Mutating an antibody Fv against a TfoX-like protein

The target is a TfoX-like protein from Roseobacteraceae, possibly a single domain of it: MALGDSDIAFALELFEPLGDLTTRRMFGGMAIYHQGVIFALLRSDATLLLKAEGDFRARLEADGWDRWTHTRKNGTETSMPYYIIPSEVLDDPESASDLARASLDSR

The starting Fv, with each chain numbered sequentially: VH: QVQLQESGGGLVQPRGSLKLSCAASGFTFSDYYMNWVRQAPGKGLEWVARILTRARNYATYYADSVRDRFTISRDDSQSMLYLQMNNLKTEDTGIYYCVRYKVGYSFNYWGQGTTLTVSS VL: DIQLTQSPSSLAVSAGEKVTMNCKSSQNLLLRITKRNLLAWYRQKPGQSPKLLIYWASTRESGVPDRFTGSGSGTDFTLTISSVQAEDLAVYYCKQYFSGHTFGGGTKLEIK

Predicted complex (target, then binder):
Amino acid sequence: MALGDSDIAFALELFEPLGDLTTRRMFGGMAIYHQGVIFALLRSDATLLLKAEGDFRARLEADGWDRWTHTRKNGTETSMPYYIIPSEVLDDPESASDLARASLDSR
Amino acid sequence: QVQLQESGGGLVQPRGSLKLSCAASGFTFSDYYMNWVRQAPGKGLEWVARILTRARNYATYYADSVRDRFTISRDDSQSMLYLQMNNLKTEDTGIYYCVRYKVGYSFNYWGQGTTLTVSS
Amino acid sequence: DIQLTQSPSSLAVSAGEKVTMNCKSSQNLLLRITKRNLLAWYRQKPGQSPKLLIYWASTRESGVPDRFTGSGSGTDFTLTISSVQAEDLAVYYCKQYFSGHTFGGGTKLEIK
């Protein structure tokens, strides 16, 4: 099922406090940028993911966030530096925006 | 405490103009989409207009019934929302509410309203 | 544009009785990203501005008494007041915020 306009609108509204948001269609989903820096991905199945590297990645993993993994044809897994945003964060725009800022600040 | 206080209502002749104001306090006004909702005497609620934030280039949206006659605007430095109403009609008569939108939660705070009467 | 139809348009009950009112949407209000139904219920007491009672179809706003229960999903939604009190004299509105903002026509509740 393709990504709906309401899902896209919600994702942009959620991160509104960052300002300077731009988007690009990717793989049937949508990548979200702040000032040209990607920090989030909305997959075509309406899963919203946060990009995380370095210490921030370790923090999210310690907090139990699920990492996006993709299984290749040969059975090997490829880990993507994107983490599924939990429902409690989606319900809390202030928390979501704070975490998006941390994603942008990660090395 | 979140507070929204409307002002500027009054009695206006048909085809006249009036500007409503809404003073906001108790929250970071610049972070929120703001709306006007109206209610004709003895009638239900009708959404009128919405203005987004600076991040969304202050985009505006209007109900068909007011398009091209009303202009919503905001001043983030003064935490003020405005509604300029031109070419007023008797069906514009009603109470006008300033309303804050919370992402995911709908309209969670309403002002007390200001009354517009359009009458010959 | 999403249309909301509320029923009944009005009703009268005695204090302590259970009241049920309905809101039907022309479109599914389930947001896939959050899995929330973007439907809200408002109460407007005479002479007052509307007050948010329920959001996400079934979640009570802070300070709203337990007697108010929202239910339903997709296109069919219900507000129930389990034991009506005199102060519940009001018009009740449903509102969708899935795409834009649209109010239902309201249900007027009178207390005998």

All structures and outcomes here came from computational prediction, and none was measured in a lab.

1. Grafting light-chain L31A onto the starting design greatly loosened its predicted grip on the target. In CDR-L1, L31 had rested against target S6, D7 and F10, and with alanine there the model could not settle on a reliable binding mode. The leucine's bulk probably anchored the loop against the aromatic ring of F10, something a lone methyl group could not do. The starting design remained the running best.

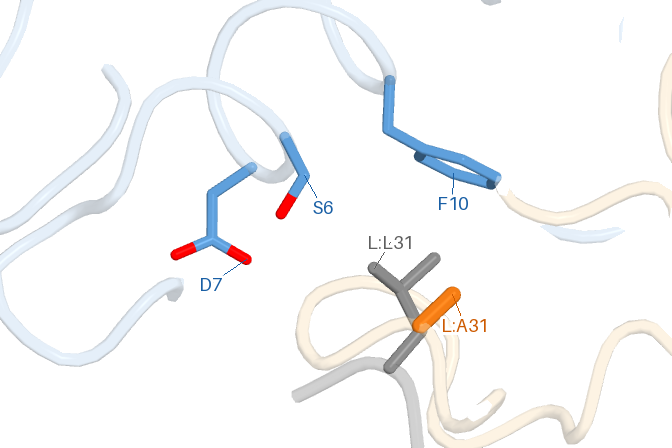
Light-chain L31A beside target S6, D7 and F10, with the old side chain in gray, the new one in orange and target residues in blue. The close-ups each come from a single predicted structure, whose polar contacts are dashed; the text counts only contacts that most of the models share.

2. For the heavy-chain G104V variant, predicted binding showed a gain over the running best. The CDR-H3 glycine had only grazed target F10, whereas valine lay against target D91 and P93. Heavy-chain R56 lost its packing on target E16, and heavy-chain Y105 lost a hydrogen bond to the D91 backbone. Putting a nonpolar side chain against the proline ring apparently outweighed those losses, and G104V was carried forward.

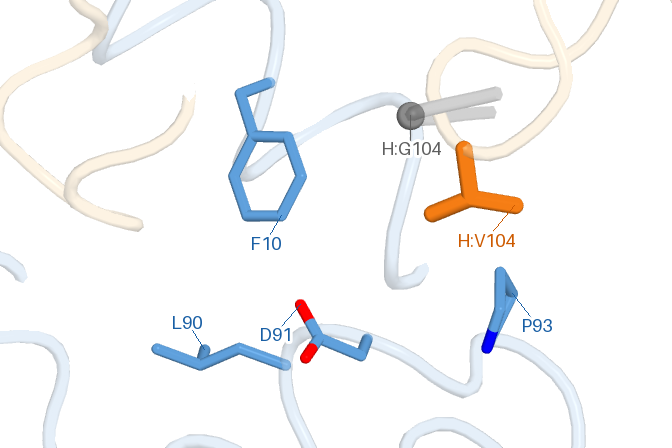
Heavy-chain G104V with target F10, L90, D91 and P93.

3. In silico, the variant combining heavy-chain V104I with light-chain I33F and F98L declined sharply in affinity relative to the running best. The Fv shifted on the target. I104 gave up valine's packing on target D91 and P93 for a backbone hydrogen bond to E13. Light-chain F33 left target F10 and L42, lying instead against A46, T47, L48 and L90, while L98 kept the backbone hydrogen bond to S6 but lost the packing. Heavy-chain Y33 and T53 also lost contacts with target E13 and E16, respectively. The phenylalanine may have been too large for the isoleucine's niche, but no mutation was tested alone, and none was kept.

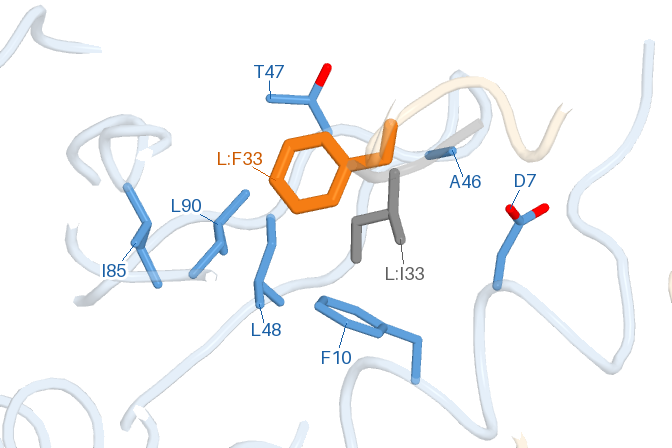
Light-chain I33F among target residues including F10, A46, T47, L48 and L90.

4. For heavy-chain V103L, the model expected binding to rise. Valine in this CDR-H3 position had touched target F10 and E13, with a backbone hydrogen bond to E13. Leucine lost that bond but kept the packing and extended it to target L14 and P93. Its extra reach seemed to fill the hydrophobic patch formed by F10, L14 and P93 more completely. Although heavy-chain A55 came away from target G19 and V104 from D91, V103L joined the running best.

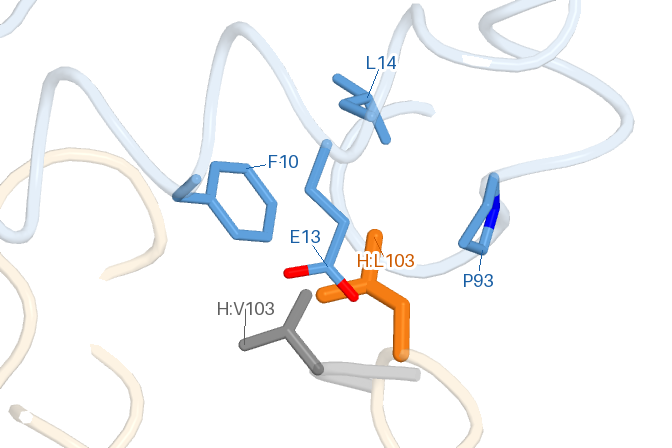
Heavy-chain V103L with target F10, E13, L14 and P93.

5. Heavy-chain L103H was expected to weaken binding. Histidine still touched target F10 and E13 and restored the backbone hydrogen bond, but it no longer contacted L14 or P93. Nearby, heavy-chain Y101 lost its hydrogen bond to E13. A flat, polar ring was probably a poorer match for this greasy patch than leucine, which stayed.

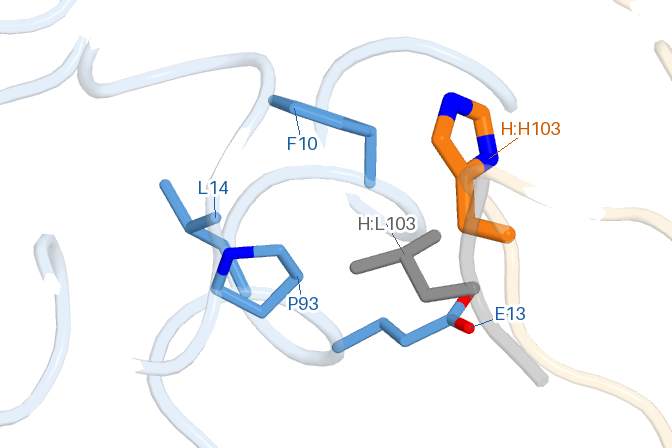
Heavy-chain L103H with target F10, E13, L14 and P93.

6. So here's the deal with the light-chain H101D variant: it was predicted to bind the target about the same. Neither residue at this CDR-L3 position made a lasting contact, which likely explains why the new negative charge was tolerated. Elsewhere in the light chain, R32 gained a backbone hydrogen bond to target D7, and I33 traded target L90 for L48. The mutation was not adopted.

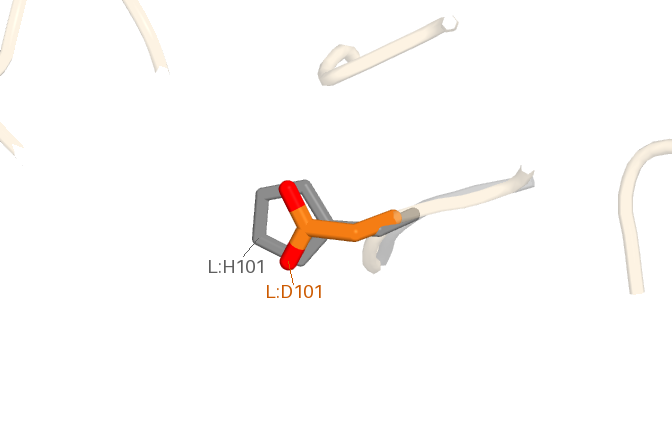
Light-chain H101D, with no target residue near enough to draw.

7. Grafting light-chain L30F onto the running best left its modelled grip essentially unchanged. Despite being next to L31 in CDR-L1, neither leucine nor phenylalanine steadily engaged the target, so the larger ring had no evident surface to cover. Light-chain I33 moved from target A46 and L90 toward L48, and the running best stayed as it was.

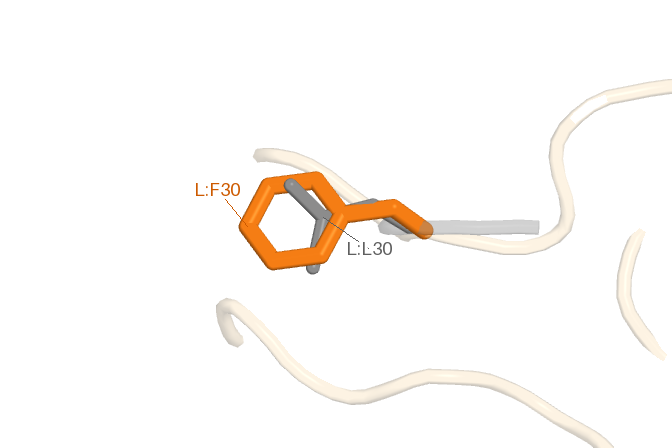
Light-chain L30F, with no target residue within drawing range.

8. Predicted binding for the light-chain T34G variant was a loss relative to the running best. Threonine had packed against target F10, while glycine only brushed L90. Its neighbor, light-chain I33, lost target L42, A46 and L90, though it gained L48. Removing the side chain probably uncovered part of F10 and may have made CDR-L1 floppier as well. Threonine was retained.

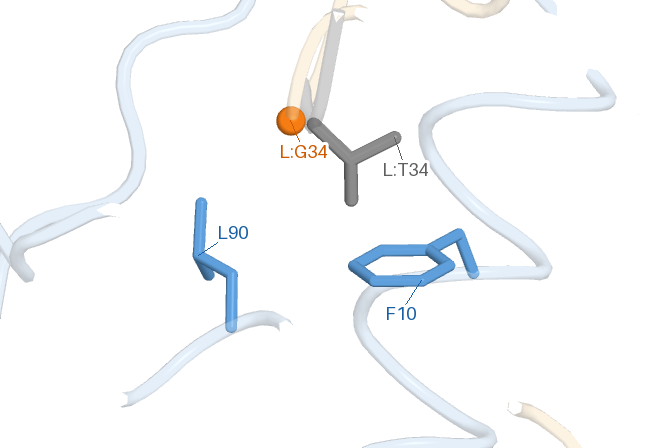
Light-chain T34G with target F10 and L90.

9. In silico, the heavy-chain L103E variant's affinity declined relative to the running best. Glutamate touched target P93 and made the backbone hydrogen bond to E13, but lost leucine's packing on F10, E13 and L14. As with histidine, the bond between heavy-chain Y101 and E13 disappeared. A carboxylate on a hydrophobic patch, beside the target's own glutamate, was likely unfavorable for both desolvation and charge. Leucine stayed again.

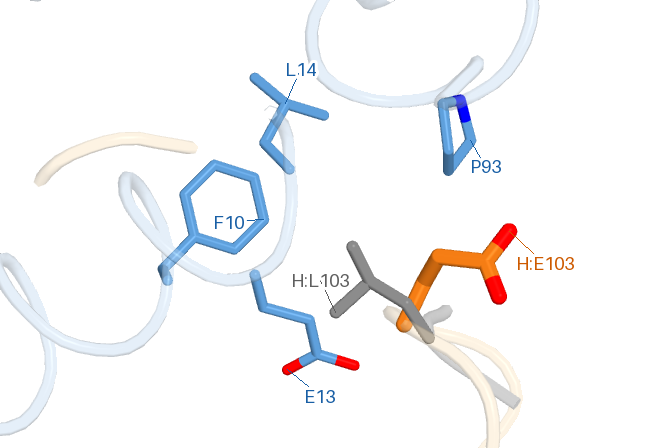
Heavy-chain L103E with target F10, E13, L14 and P93.

10. For heavy-chain Y33F and L103T together with light-chain R36L, the model expected binding to fall steeply. No dependable complex emerged, so there were no new contacts to inspect. Previously, Y33 had rested on target E13 and E16, L103 had filled the hydrophobic patch, and R36 had formed a salt bridge with target D91. The mutations removed a hydroxyl near acidic residues, shortened a nonpolar side chain and deleted a charge pair. Any of these could have contributed, and all were discarded.

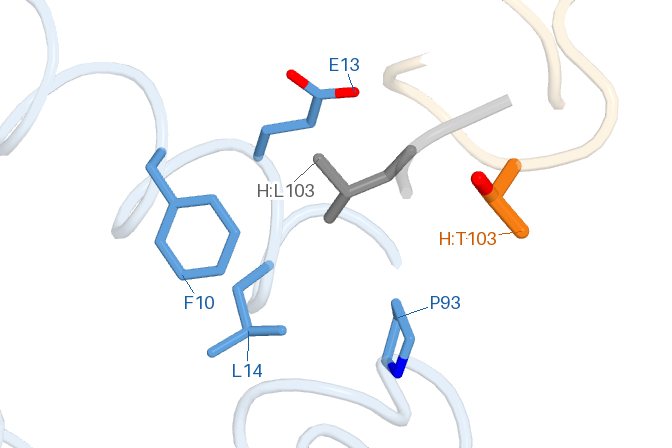
Heavy-chain L103T, laid onto the earlier design's pose, with target F10, E13, L14 and P93.

11. Heavy-chain Y33R with light-chain L30F and T34V was expected to leave binding about as it was. In CDR-H1, tyrosine had packed on target E13 and E16, and arginine formed salt bridges with both while still lying against E13. V34 kept threonine's contact with target F10 and added L90, and F30 stayed off the interface. The contacts looked attractive but brought no net predicted gain, perhaps because exposed salt bridges must compete with water, or because the mutations offset each other. This set was not carried forward.

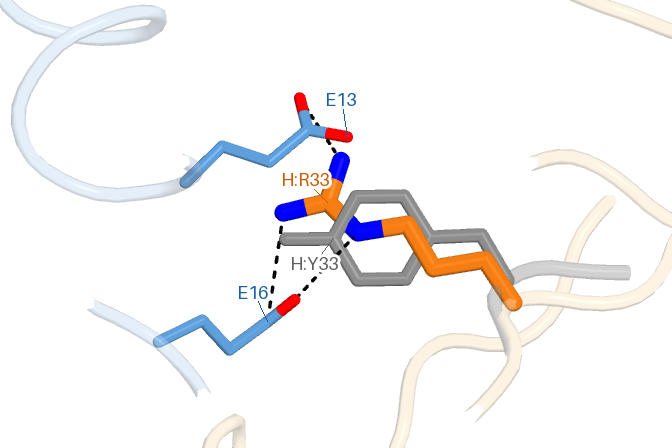
Heavy-chain Y33R with target E13 and E16.

12. Here's the deal with heavy-chain R56W and Y101W plus light-chain I33A: this variant was predicted to bind far worse. The Fv was displaced, and W56 lay against target L12, L21, T22 and T23, whereas arginine had touched E16. W101 lost tyrosine's hydrogen bond and packing with target E13 and only skimmed A9. Light-chain A33 kept F10 alone from isoleucine's broad contact with target D7, F10, L42, A46 and L90. Heavy-chain L103 also came off E13 and L14. New hydrogen bonds to target S6 and a salt bridge from heavy-chain K102 to E16 evidently did not compensate. The loss could not be assigned to one mutation, and the running best stood.

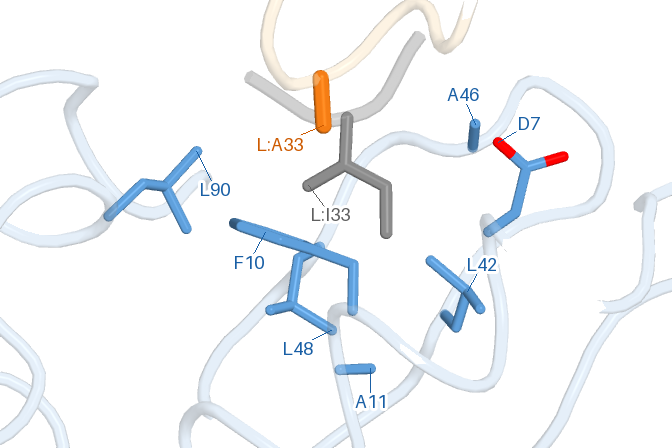
Light-chain I33A among target residues including D7, F10, L42, A46 and L90.

13. Grafting heavy-chain Y33R and Y105K and light-chain L30F onto the running best improved its predicted grip. R33 again replaced tyrosine's simple packing with salt bridges to target E13 and E16. Heavy-chain position 105 and light-chain position 30 had no stable target contact before or after. Compared with variant 11, this one had Y105K and lacked T34V, so the contacts did not explain the different result well. Lysine might have added long-range attraction to the acidic target, but it was never tested alone. All three mutations were carried forward.

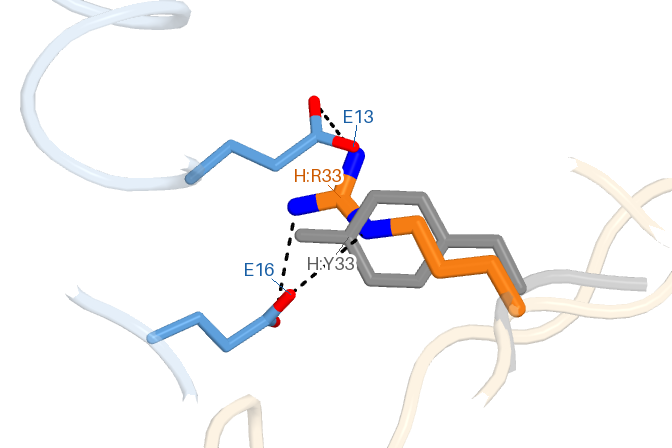
Heavy-chain Y33R, in this combination, with target E13 and E16.

14. Predicted binding for the heavy-chain T53G variant came out level with the running best. This CDR-H2 threonine had hydrogen-bonded to target E16 in the starting design, but by now it made only glancing contact, and glycine made no steady contact. With heavy-chain R33 engaging E16, the threonine apparently had little left to contribute. The mutation was not taken up.

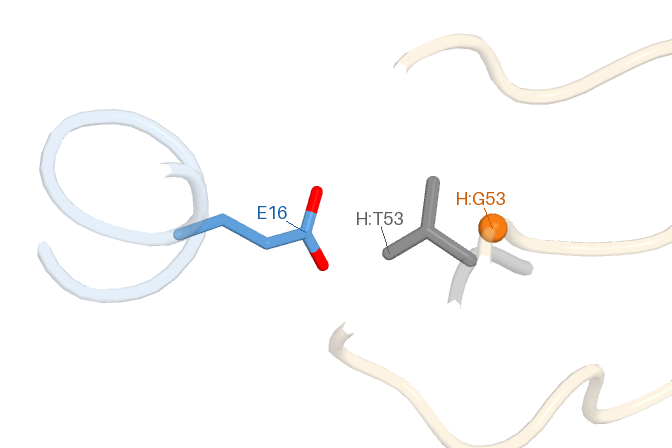
Heavy-chain T53G with target E16.

15. In silico, the light-chain R32H variant's affinity was on par with the running best. Arginine had packed on target M1 and A46 and hydrogen-bonded to the backbones of A2 and D45. Histidine kept only the M1 contact and the bond from its own backbone to target D7. That suggested the long side chain's extra contacts, out near the target's N-terminus and a loop, mattered little. Arginine stayed.

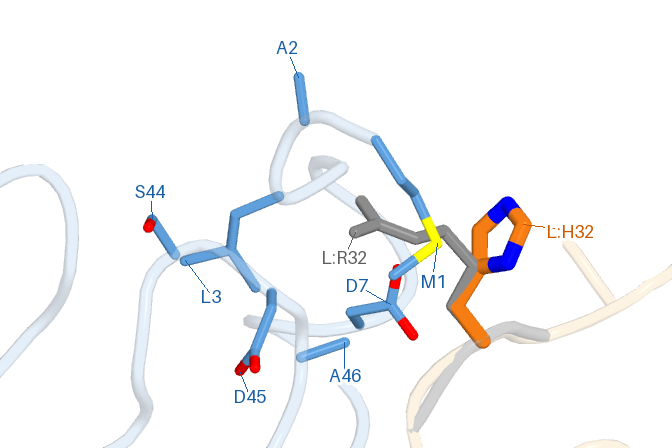
Light-chain R32H with target residues including M1, A2, D7, D45 and A46.

The best design overall was variant 13, carrying heavy-chain Y33R, V103L, G104V and Y105K and light-chain L30F. It had a confidently modelled interface and was predicted to bind far better than the start: VH: QVQLQESGGGLVQPRGSLKLSCAASGFTFSDYRMNWVRQAPGKGLEWVARILTRARNYATYYADSVRDRFTISRDDSQSMLYLQMNNLKTEDTGIYYCVRYKLVKSFNYWGQGTTLTVSS VL: DIQLTQSPSSLAVSAGEKVTMNCKSSQNLFLRITKRNLLAWYRQKPGQSPKLLIYWASTRESGVPDRFTGSGSGTDFTLTISSVQAEDLAVYYCKQYFSGHTFGGGTKLEIK

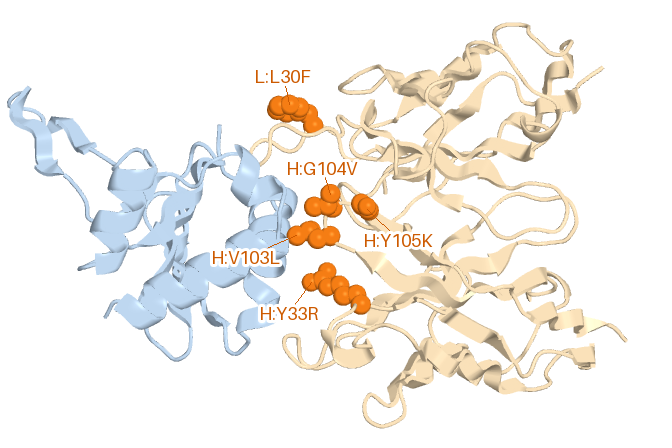
The final complex, with the target in pale blue, the binder in pale orange and side chains that differ from the start as orange spheres.

What the predictions favored against this target was close nonpolar coverage of F10 and its surroundings. From the heavy chain, that meant leucine at 103 reaching target L14 and P93, and valine at 104 against P93. From the light chain, it meant leucine at 31 and a small branched side chain such as threonine at 34. Light-chain I33 also covered F10, L42 and L48, and was only replaced in combinations that fared far worse.

Around that core, the best design met the target's acidic residues with polar partners: heavy-chain R33 at E13 and E16, heavy-chain Y101 at E13, and light-chain R36 at D91, though their individual contributions were not isolated. Heavy-chain 53 and light-chain 30, 32 and 101 tolerated the substitutions tried. The predictions argued against histidine or glutamate at heavy-chain 103 and against trimming light-chain 31 or 34, and they suggested caution with combinations that put bulkier aromatics into established contacts.